The target is a bacterial CENP-V/GFA domain-containing protein, and the sequence used here may be just one domain of it. The site spans several strands and their neighbouring loops, with exposed aromatic side chains and a cluster of aspartates.

Target sequence: MNRQGGCHCGNIRYQLSAEPFDADYCHCLDCQKTSGAPFGAWMDFKAEQVSWLAGEVKEYASSDNIRRGFCPECGCTLTYRSTQYPDYLTLSICSLDDASGISPKYHIHTQSRQPWLTIQDNLPRFIRSRSQG

Starting minibinder, 89 residues: SRERVEELAEELARVLRSMPPEIAEEVAPIVAFKPHITLEEARPEIEELEEEGLEEEAEEAREEAEADALAIAIRLARRLARRLMERLQ

Predicted starting complex, target first:
């Protein structure tokens, strides 16, 4: 299935040649801050499975190894990668034209979850709390 | 706890050894990648604790992040092995 997605303004477009090998909700502080949202929802690919049809993300180095890509025209958060693993690329699930077919498999970093956020699902939670592990 | 981290590391090793070698070769780099991302995402919280002088809390957080990363790797390894074995059918 060849899913497509991109930024809000349309300047950056991509096409996927495979389903993601993993997907999650990340509650970490960096994801919250860079997305302006209470969590990020991410899907993982081998870099070769992502074809850029138009445009190029601008990247922000949130740490020595991490690069977070966004559209410089509309600000849309699109990508996440580690420079230590150049063969892999993570994309925002909600940057898909149709995100309804991708389901995150677990929540990670729930220690950083905002206390006003409640998510009622039965997915595994990973954080310092043993009850959620 | 350090014991939990060690137990999960042993379980991941057993999961990888239980696969056909060609499947393990495809799965192993993926389950190295995903925990690395998990640990990088945990770094800001751990560094904040260290900056506040809460060394015991920082070490506990580091151990929990390592355990979580390994648990995620185990789940991913099993899921990918199952998917790849189905492709051989």
């Amino acid at each position: 299935m060849n899913r497509q997605g991109g930024c809000h303004c349309g300047n950056i477009r991509y096409q996927l040649s495979a389903e993601p090998f993993d997907a999650d909700y990340c509650h970490c502080l960096d994801c919250q801050k860079t997305s302006g949202a209470p969590f990020g929802a991410w899907m993982d690919f081998k870099a070769e499975q992502v074809s850029w049809l138009a445009g190029e993300v601008k990247e922000y180095a949130s740490s020595d190894n991490i690069r977070r890509g966004f559209c410089p025209e509309c600000g849309c958060t699109l990508t996440y990668r580690s420079t230590q693993y150049p063969d892999y690329l993570t994309l925002s699930i909600c940057s898909l034209d149709d995100a309804s077919g991708i389901s995150p498999k677990y929540h990670i970093h729930t220690q950083s979850r905002q206390p006003w956020l409640t998510i009622q699902d039965n997915l595994p939670r990973f954080i310092r709390s043993r009850s959620q592990g | 706890s350090r014991e939990r981290v060690e137990e999960l590391a042993e379980e991941l090793a057993r999961v990888l050894r239980s696969m056909p070698p060609e499947i393990a070769e495809e799965v192993a780099p993926i389950v190295a990648f995903k925990p690395h991302i998990t640990l990088e995402e945990a770094r800001p919280e751990i560094e904040e604790l260290e900056e506040e002088g809460l060394e015991e809390e920082a070490e506990e957080a580091r151990e929990e992040a390592e355990a979580d990363a390994l648990a995620i790797a185990i789940r991913l390894a099993r899921r990918l092995a199952r998917r790849l074995m189905e492709r051989l059918q």

All structures and outcomes here are computed, and none has been confirmed by experiment.

The binder meets the target with helices 2 and 3. On helix 2, Ile30 and Phe33 rest against target Phe21 and Tyr88, while Lys34 forms salt bridges with target Asp22, Asp24 and Asp44. Helix 3 lies along target Phe126, Ile127 and Arg128. Each design is built from, and compared with, the best so far, called the template. Edits always refer to the binder.

The first design is L49E+L76K. Leu49 on helix 2 has no stable target contact, and Leu76 on helix 3 lies against target Asp22. The result is a large predicted loss. No reliable binding pose emerges, so contacts cannot explain it, though replacing two leucines with charged residues may disturb the binder's own packing.

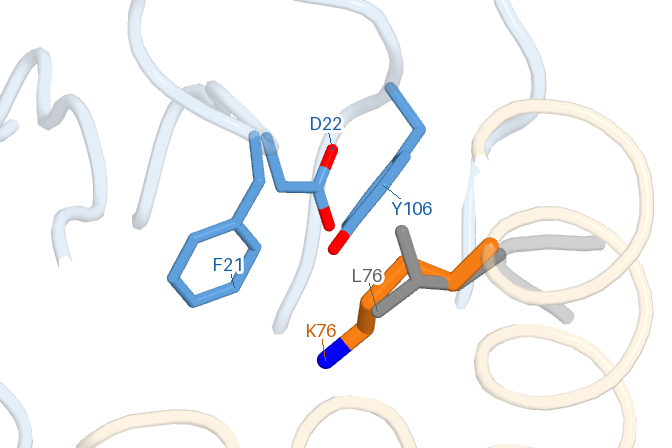
L76K near target Phe21, Asp22 and Tyr106, with the old side chain gray, the new one orange and target residues blue. In every panel, a dashed line is a polar contact in that particular model; a bond that most other predictions lack is treated as absent in the text.

I72W enlarges a helix 3 residue nestled against target Tyr106, Ile108 and Phe126. It brings a predicted loss. The tryptophan keeps those partners and hydrogen-bonds to target Asp22, but binder Lys34 loses its bond to target Tyr106, and binder Ala71 leaves target Phe126. The bulky ring probably displaces its neighbours.

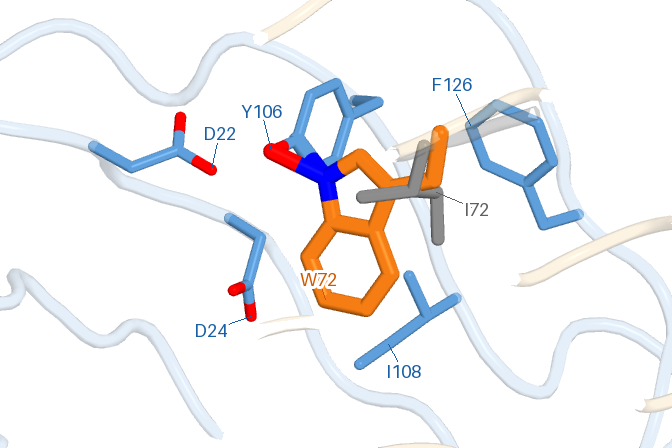
I72W among target Asp22, Tyr106, Ile108 and Phe126.

R83M replaces a helix 3 arginine that only grazes target Pro20 and Phe21. The prediction is essentially unchanged. Methionine finds no lasting contact, suggesting that this position contributes little.

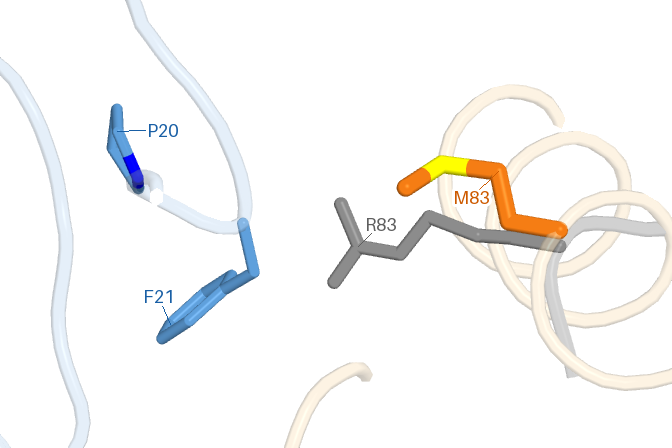
R83M beside target Pro20 and Phe21.

E64Q removes the charge from helix 3's Glu64, which lies against target Arg128 in a salt bridge. There is no clear predicted gain or loss. Glutamine merely brushes target Ile127 and Arg128, so the bridge seems dispensable, as ion pairs exposed to water often are.

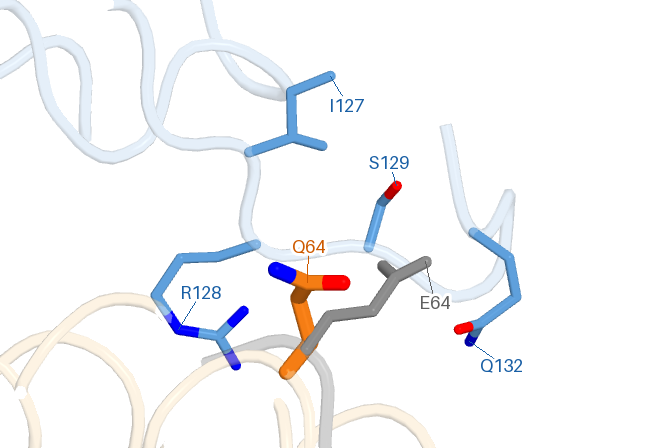
E64Q near target Ile127, Arg128 and Ser129.

A61V adds bulk on helix 3, where Ala61 scarcely reaches target Arg128. The design comes out level with the template. Valine only skims target Arg128 and Arg130, apparently too lightly to matter.

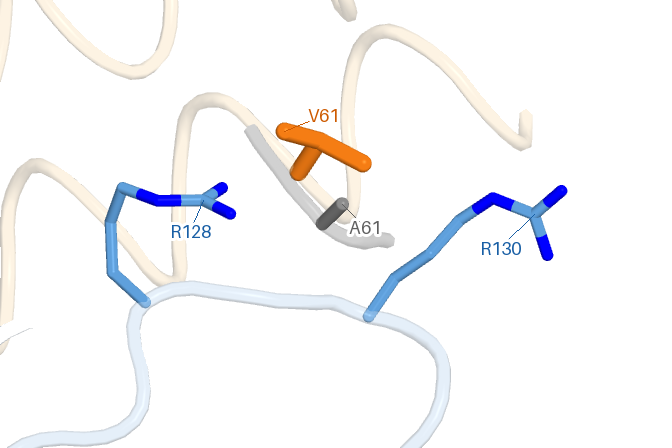
A61V near target Arg128 and Arg130.

E41W+P44R alters helix 2. Glu41 sits against target Cys26, Cys28, Tyr80 and His109, hydrogen-bonding to the histidine, while Pro44 hardly reaches target Asp30. The pair is neutral in the prediction. Binder Trp41 gives up the hydrogen bond and the tyrosine contact, and binder Arg44 forms a salt bridge with Asp30. These changes may offset each other.

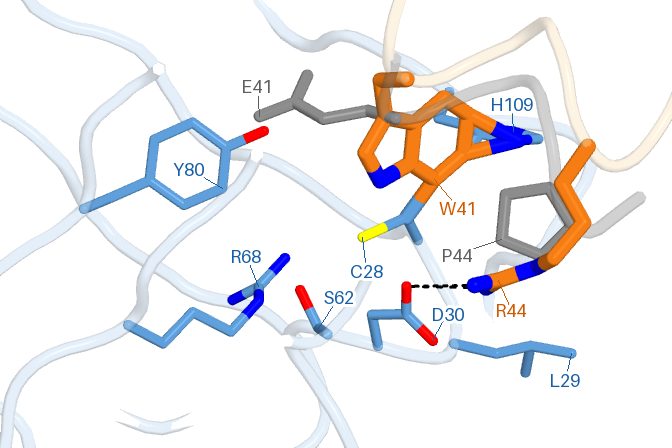
E41W+P44R with target Cys28, Asp30, Tyr80 and His109.

T38S+E41Q turns the same glutamate into an amide and trims helix 2's Thr38, whose backbone hydrogen-bonds to target His109. Again the prediction holds steady. Serine keeps the backbone bond, and glutamine hydrogen-bonds to target Tyr80 and His109 while leaving the cysteines, plausibly an even trade.

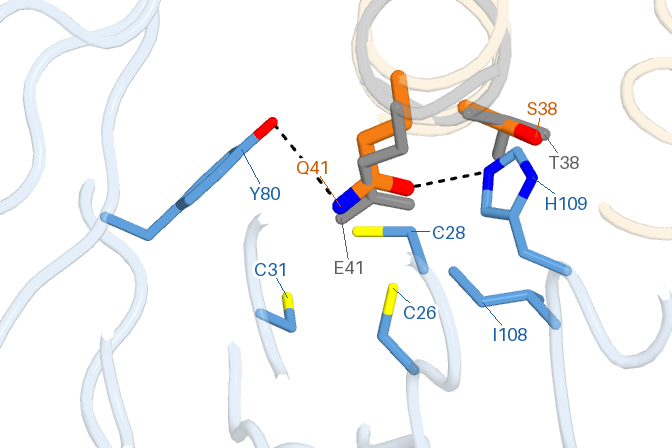
T38S+E41Q with target Cys26, Cys28, Tyr80 and His109.

I37M+T38A changes that threonine and its neighbour Ile37, which leans on target Tyr80. Neither a predicted gain nor a loss results. Methionine reaches target Ser82 as well as Tyr80, while alanine retains only a faint contact with target His109. The starting design is still the template.

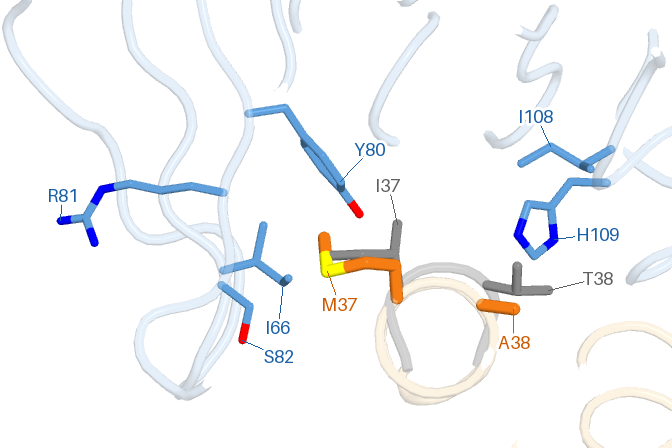
I37M+T38A near target Tyr80, Ser82 and His109.

E48R+E64Y replaces Glu48 on helix 2, which has no regular target partner, and Glu64, the salt-bridge partner of target Arg128. This gives a predicted gain, and both edits enter the template. Binder Tyr64 lies against Arg128, while binder Arg48 stays out of contact. An aromatic ring can pair favorably with arginine, but the binder's reduced negative charge could also help, and the edits are not separated here.

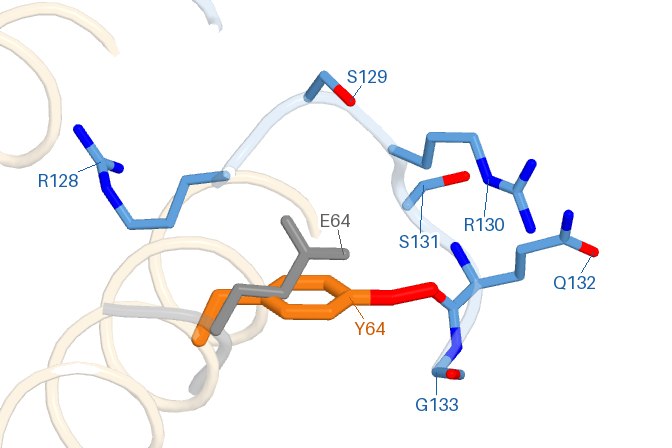
E64Y beside target Arg128, Ser129 and Arg130.

E41Q now appears alone, on a template whose Glu41 touches target Cys26 and hydrogen-bonds to target His109. A predicted gain follows, and the edit is kept. Glutamine makes the same contacts, and binder Glu45 settles against target Arg128. A neutral amide may suit this cysteine-lined spot better than a charge, but it brought no benefit alongside T38S on the earlier template, so the effect seems to depend on context.

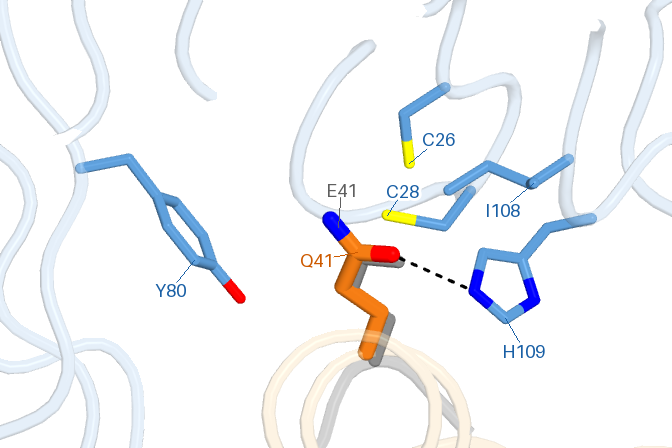
E41Q among target Cys26, Cys28, Tyr80 and His109.

R43Q+Y64E changes helix 2's Arg43, at the fringe of target Ser63 and Asn65, and reverts the tyrosine lying on target Arg128. The outcome is a predicted loss. Binder Gln43 has no lasting contact, and binder Glu64 regains its salt bridge. Either edit could be responsible, and the restored bridge does not prevent the loss.

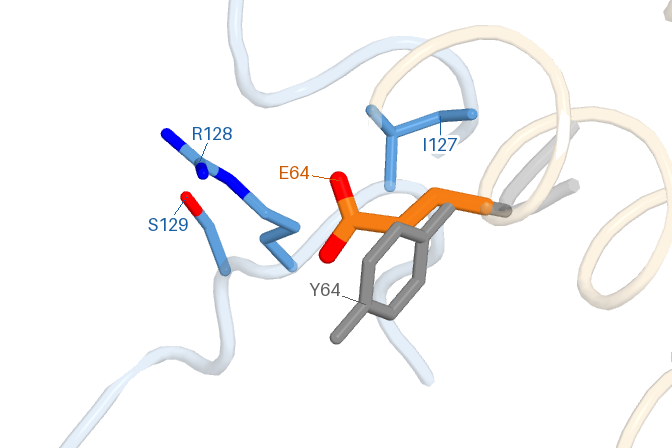
Y64E beside target Ile127, Arg128 and Ser129.

H36E+R43Q pairs the same arginine edit with one at helix 2's His36, which hydrogen-bonds to target Ser82 and rests on target Gln84 and Tyr85. This too is a predicted loss. Binder Glu36 keeps only the tyrosine contact, and Gln43 again has no partner. Losing the histidine's fit is a plausible cause, though R43Q, common to this design and the previous one, is also suspect.

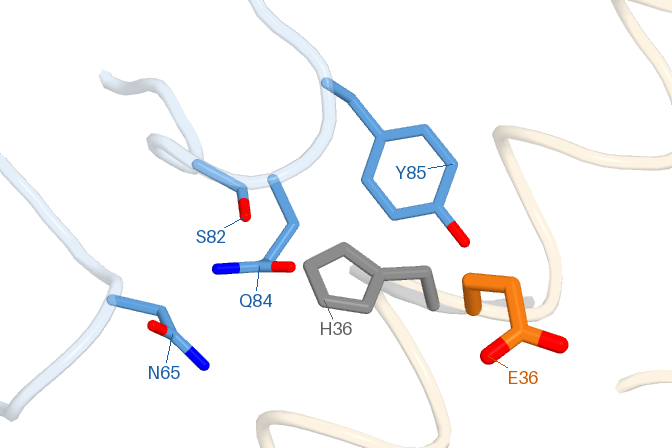
H36E with target Ser82, Gln84 and Tyr85.

Q41D+I72V shortens two binder side chains: Gln41, against target Cys26 and His109, and Ile72, against target Tyr106, Ile108 and Phe126. Together they produce a predicted loss. Aspartate gains a salt bridge to target Arg68 and a hydrogen bond to target Tyr80 but drops the bond to His109, and valine no longer reaches Ile108. Lost reach at either position may outweigh the new polar contacts.

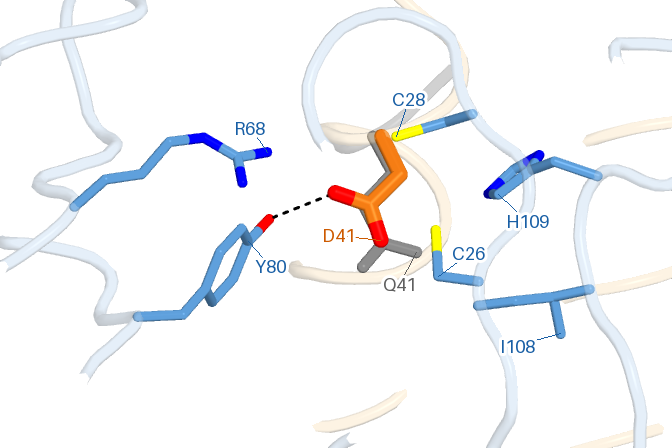
Q41D with target Cys26, Cys28, Arg68, Tyr80 and His109.

T38I+A65I edits Thr38, with its backbone bond to target His109, and helix 3's Ala65, which touches target Arg128. The design shows a predicted gain and becomes the template. Binder Ile38 preserves the backbone bond, and binder Ile65 meets target Ile127, while binder Glu45 and Tyr64 let go of Arg128. Added nonpolar packing is a likely reason, although neither edit can be credited alone.

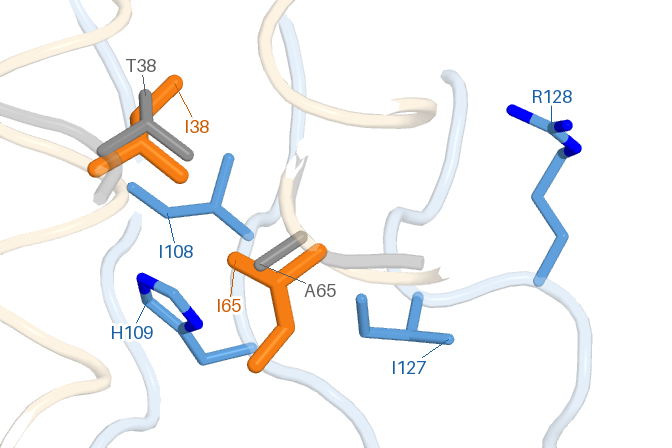
T38I+A65I with target Ile108, His109, Ile127 and Arg128.

L54N+Y64E changes Leu54, a loop residue without a stable target contact, and Tyr64, which now only brushes target Ile127. The prediction hardly moves. Binder Asn54 remains unengaged, and binder Glu64 pairs with target Arg128 again. With the ring already off that arginine, there is presumably little to lose by replacing it.

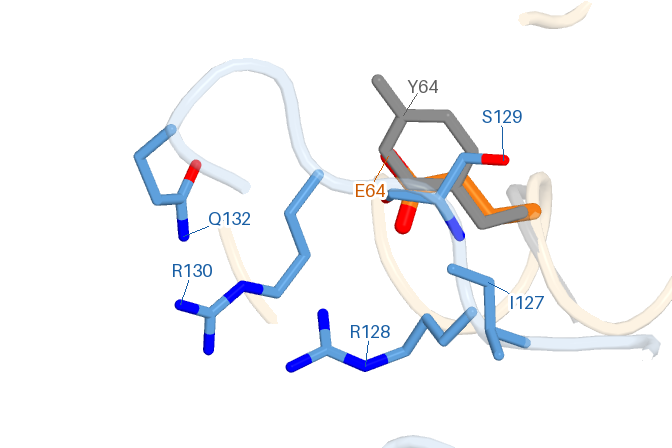
Y64E near target Ile127, Arg128, Ser129 and Arg130.

E40L replaces a helix 2 glutamate that hydrogen-bonds to target Asn65 and touches target Ile66. It is on a par with the template. Leucine lies against both residues, while binder Gln41 slips off the target's cysteines. The nonpolar contact may roughly repay what is lost.

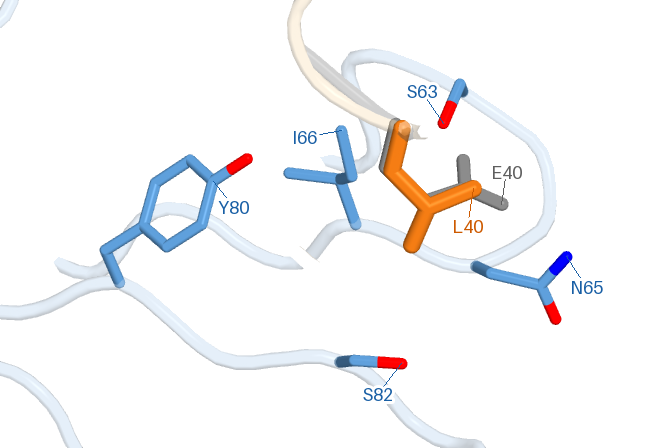
E40L beside target Ser63, Asn65 and Ile66.

I37M+E57A changes Ile37, still on target Tyr80, and helix 3's Glu57, which has no consistent target partner. No appreciable change is predicted. Methionine extends across target Tyr80, Arg81 and Ser82, and alanine stays out of contact. As with the earlier I37M design, wider contact does not translate into a gain.

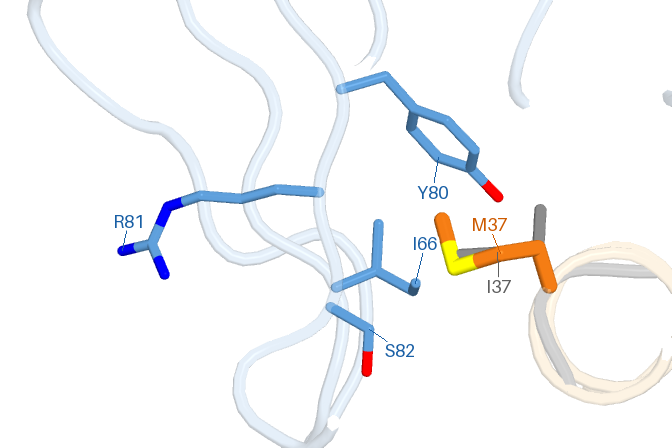
I37M with target Tyr80, Arg81 and Ser82.

D68L puts a nonpolar side chain on helix 3, where Asp68 lies against target Phe126 and Ile127. The predicted loss is large, and the binder can no longer be placed reliably. In the starting design and some variants, this aspartate hydrogen-bonds to the Ile127 backbone, which a leucine side chain cannot do. The template lacks that bond, however, so this explanation is tentative.

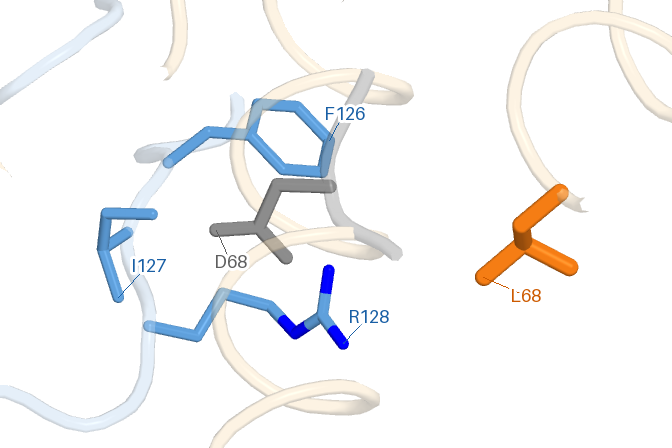
D68L laid onto the template's pose, beside target Phe126, Ile127 and Arg128.

The best design overall carries T38I+E41Q+E48R+E64Y+A65I. It shows a large predicted gain over the start, with a confidently modelled interface.

Final sequence: SRERVEELAEELARVLRSMPPEIAEEVAPIVAFKPHIILEQARPEIERLEEEGLEEEAEEAREYIEADALAIAIRLARRLARRLMERLQ

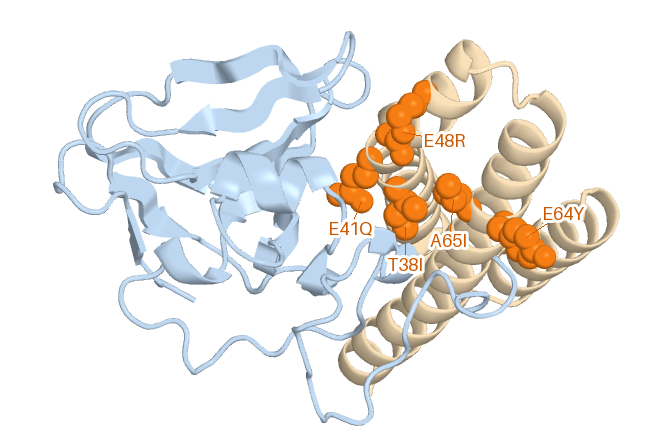
The final complex, with the target pale blue, the binder pale orange and side chains that differ from the start as orange spheres.

The predictions favor a binder that covers this target's aromatic surface while supplying a few well-placed polar groups. On helix 2, Ile30 and Phe33 cover target Phe21 and Tyr88, Lys34 meets the aspartate cluster, and Glu26 pairs with target Lys46, though none of these is tested by an edit. The favored combination has histidine at binder position 36, glutamine at 41 bonding to target His109, and isoleucine at 38 with its backbone bond intact. Position 37 tolerates methionine, and 40 tolerates leucine.

On helix 3, the predictions favor aspartate at 68 and medium-sized nonpolar side chains at 65 and 72, with isoleucine at both in the best design. A salt bridge from position 64 to target Arg128 appears optional. The clearest things to avoid are leucine at 68 and tryptophan at 72. Paired edits also caution against putting charges at 49 and 76, shortening 41 and 72 together, and replacing binder Arg43 along with His36 or Tyr64.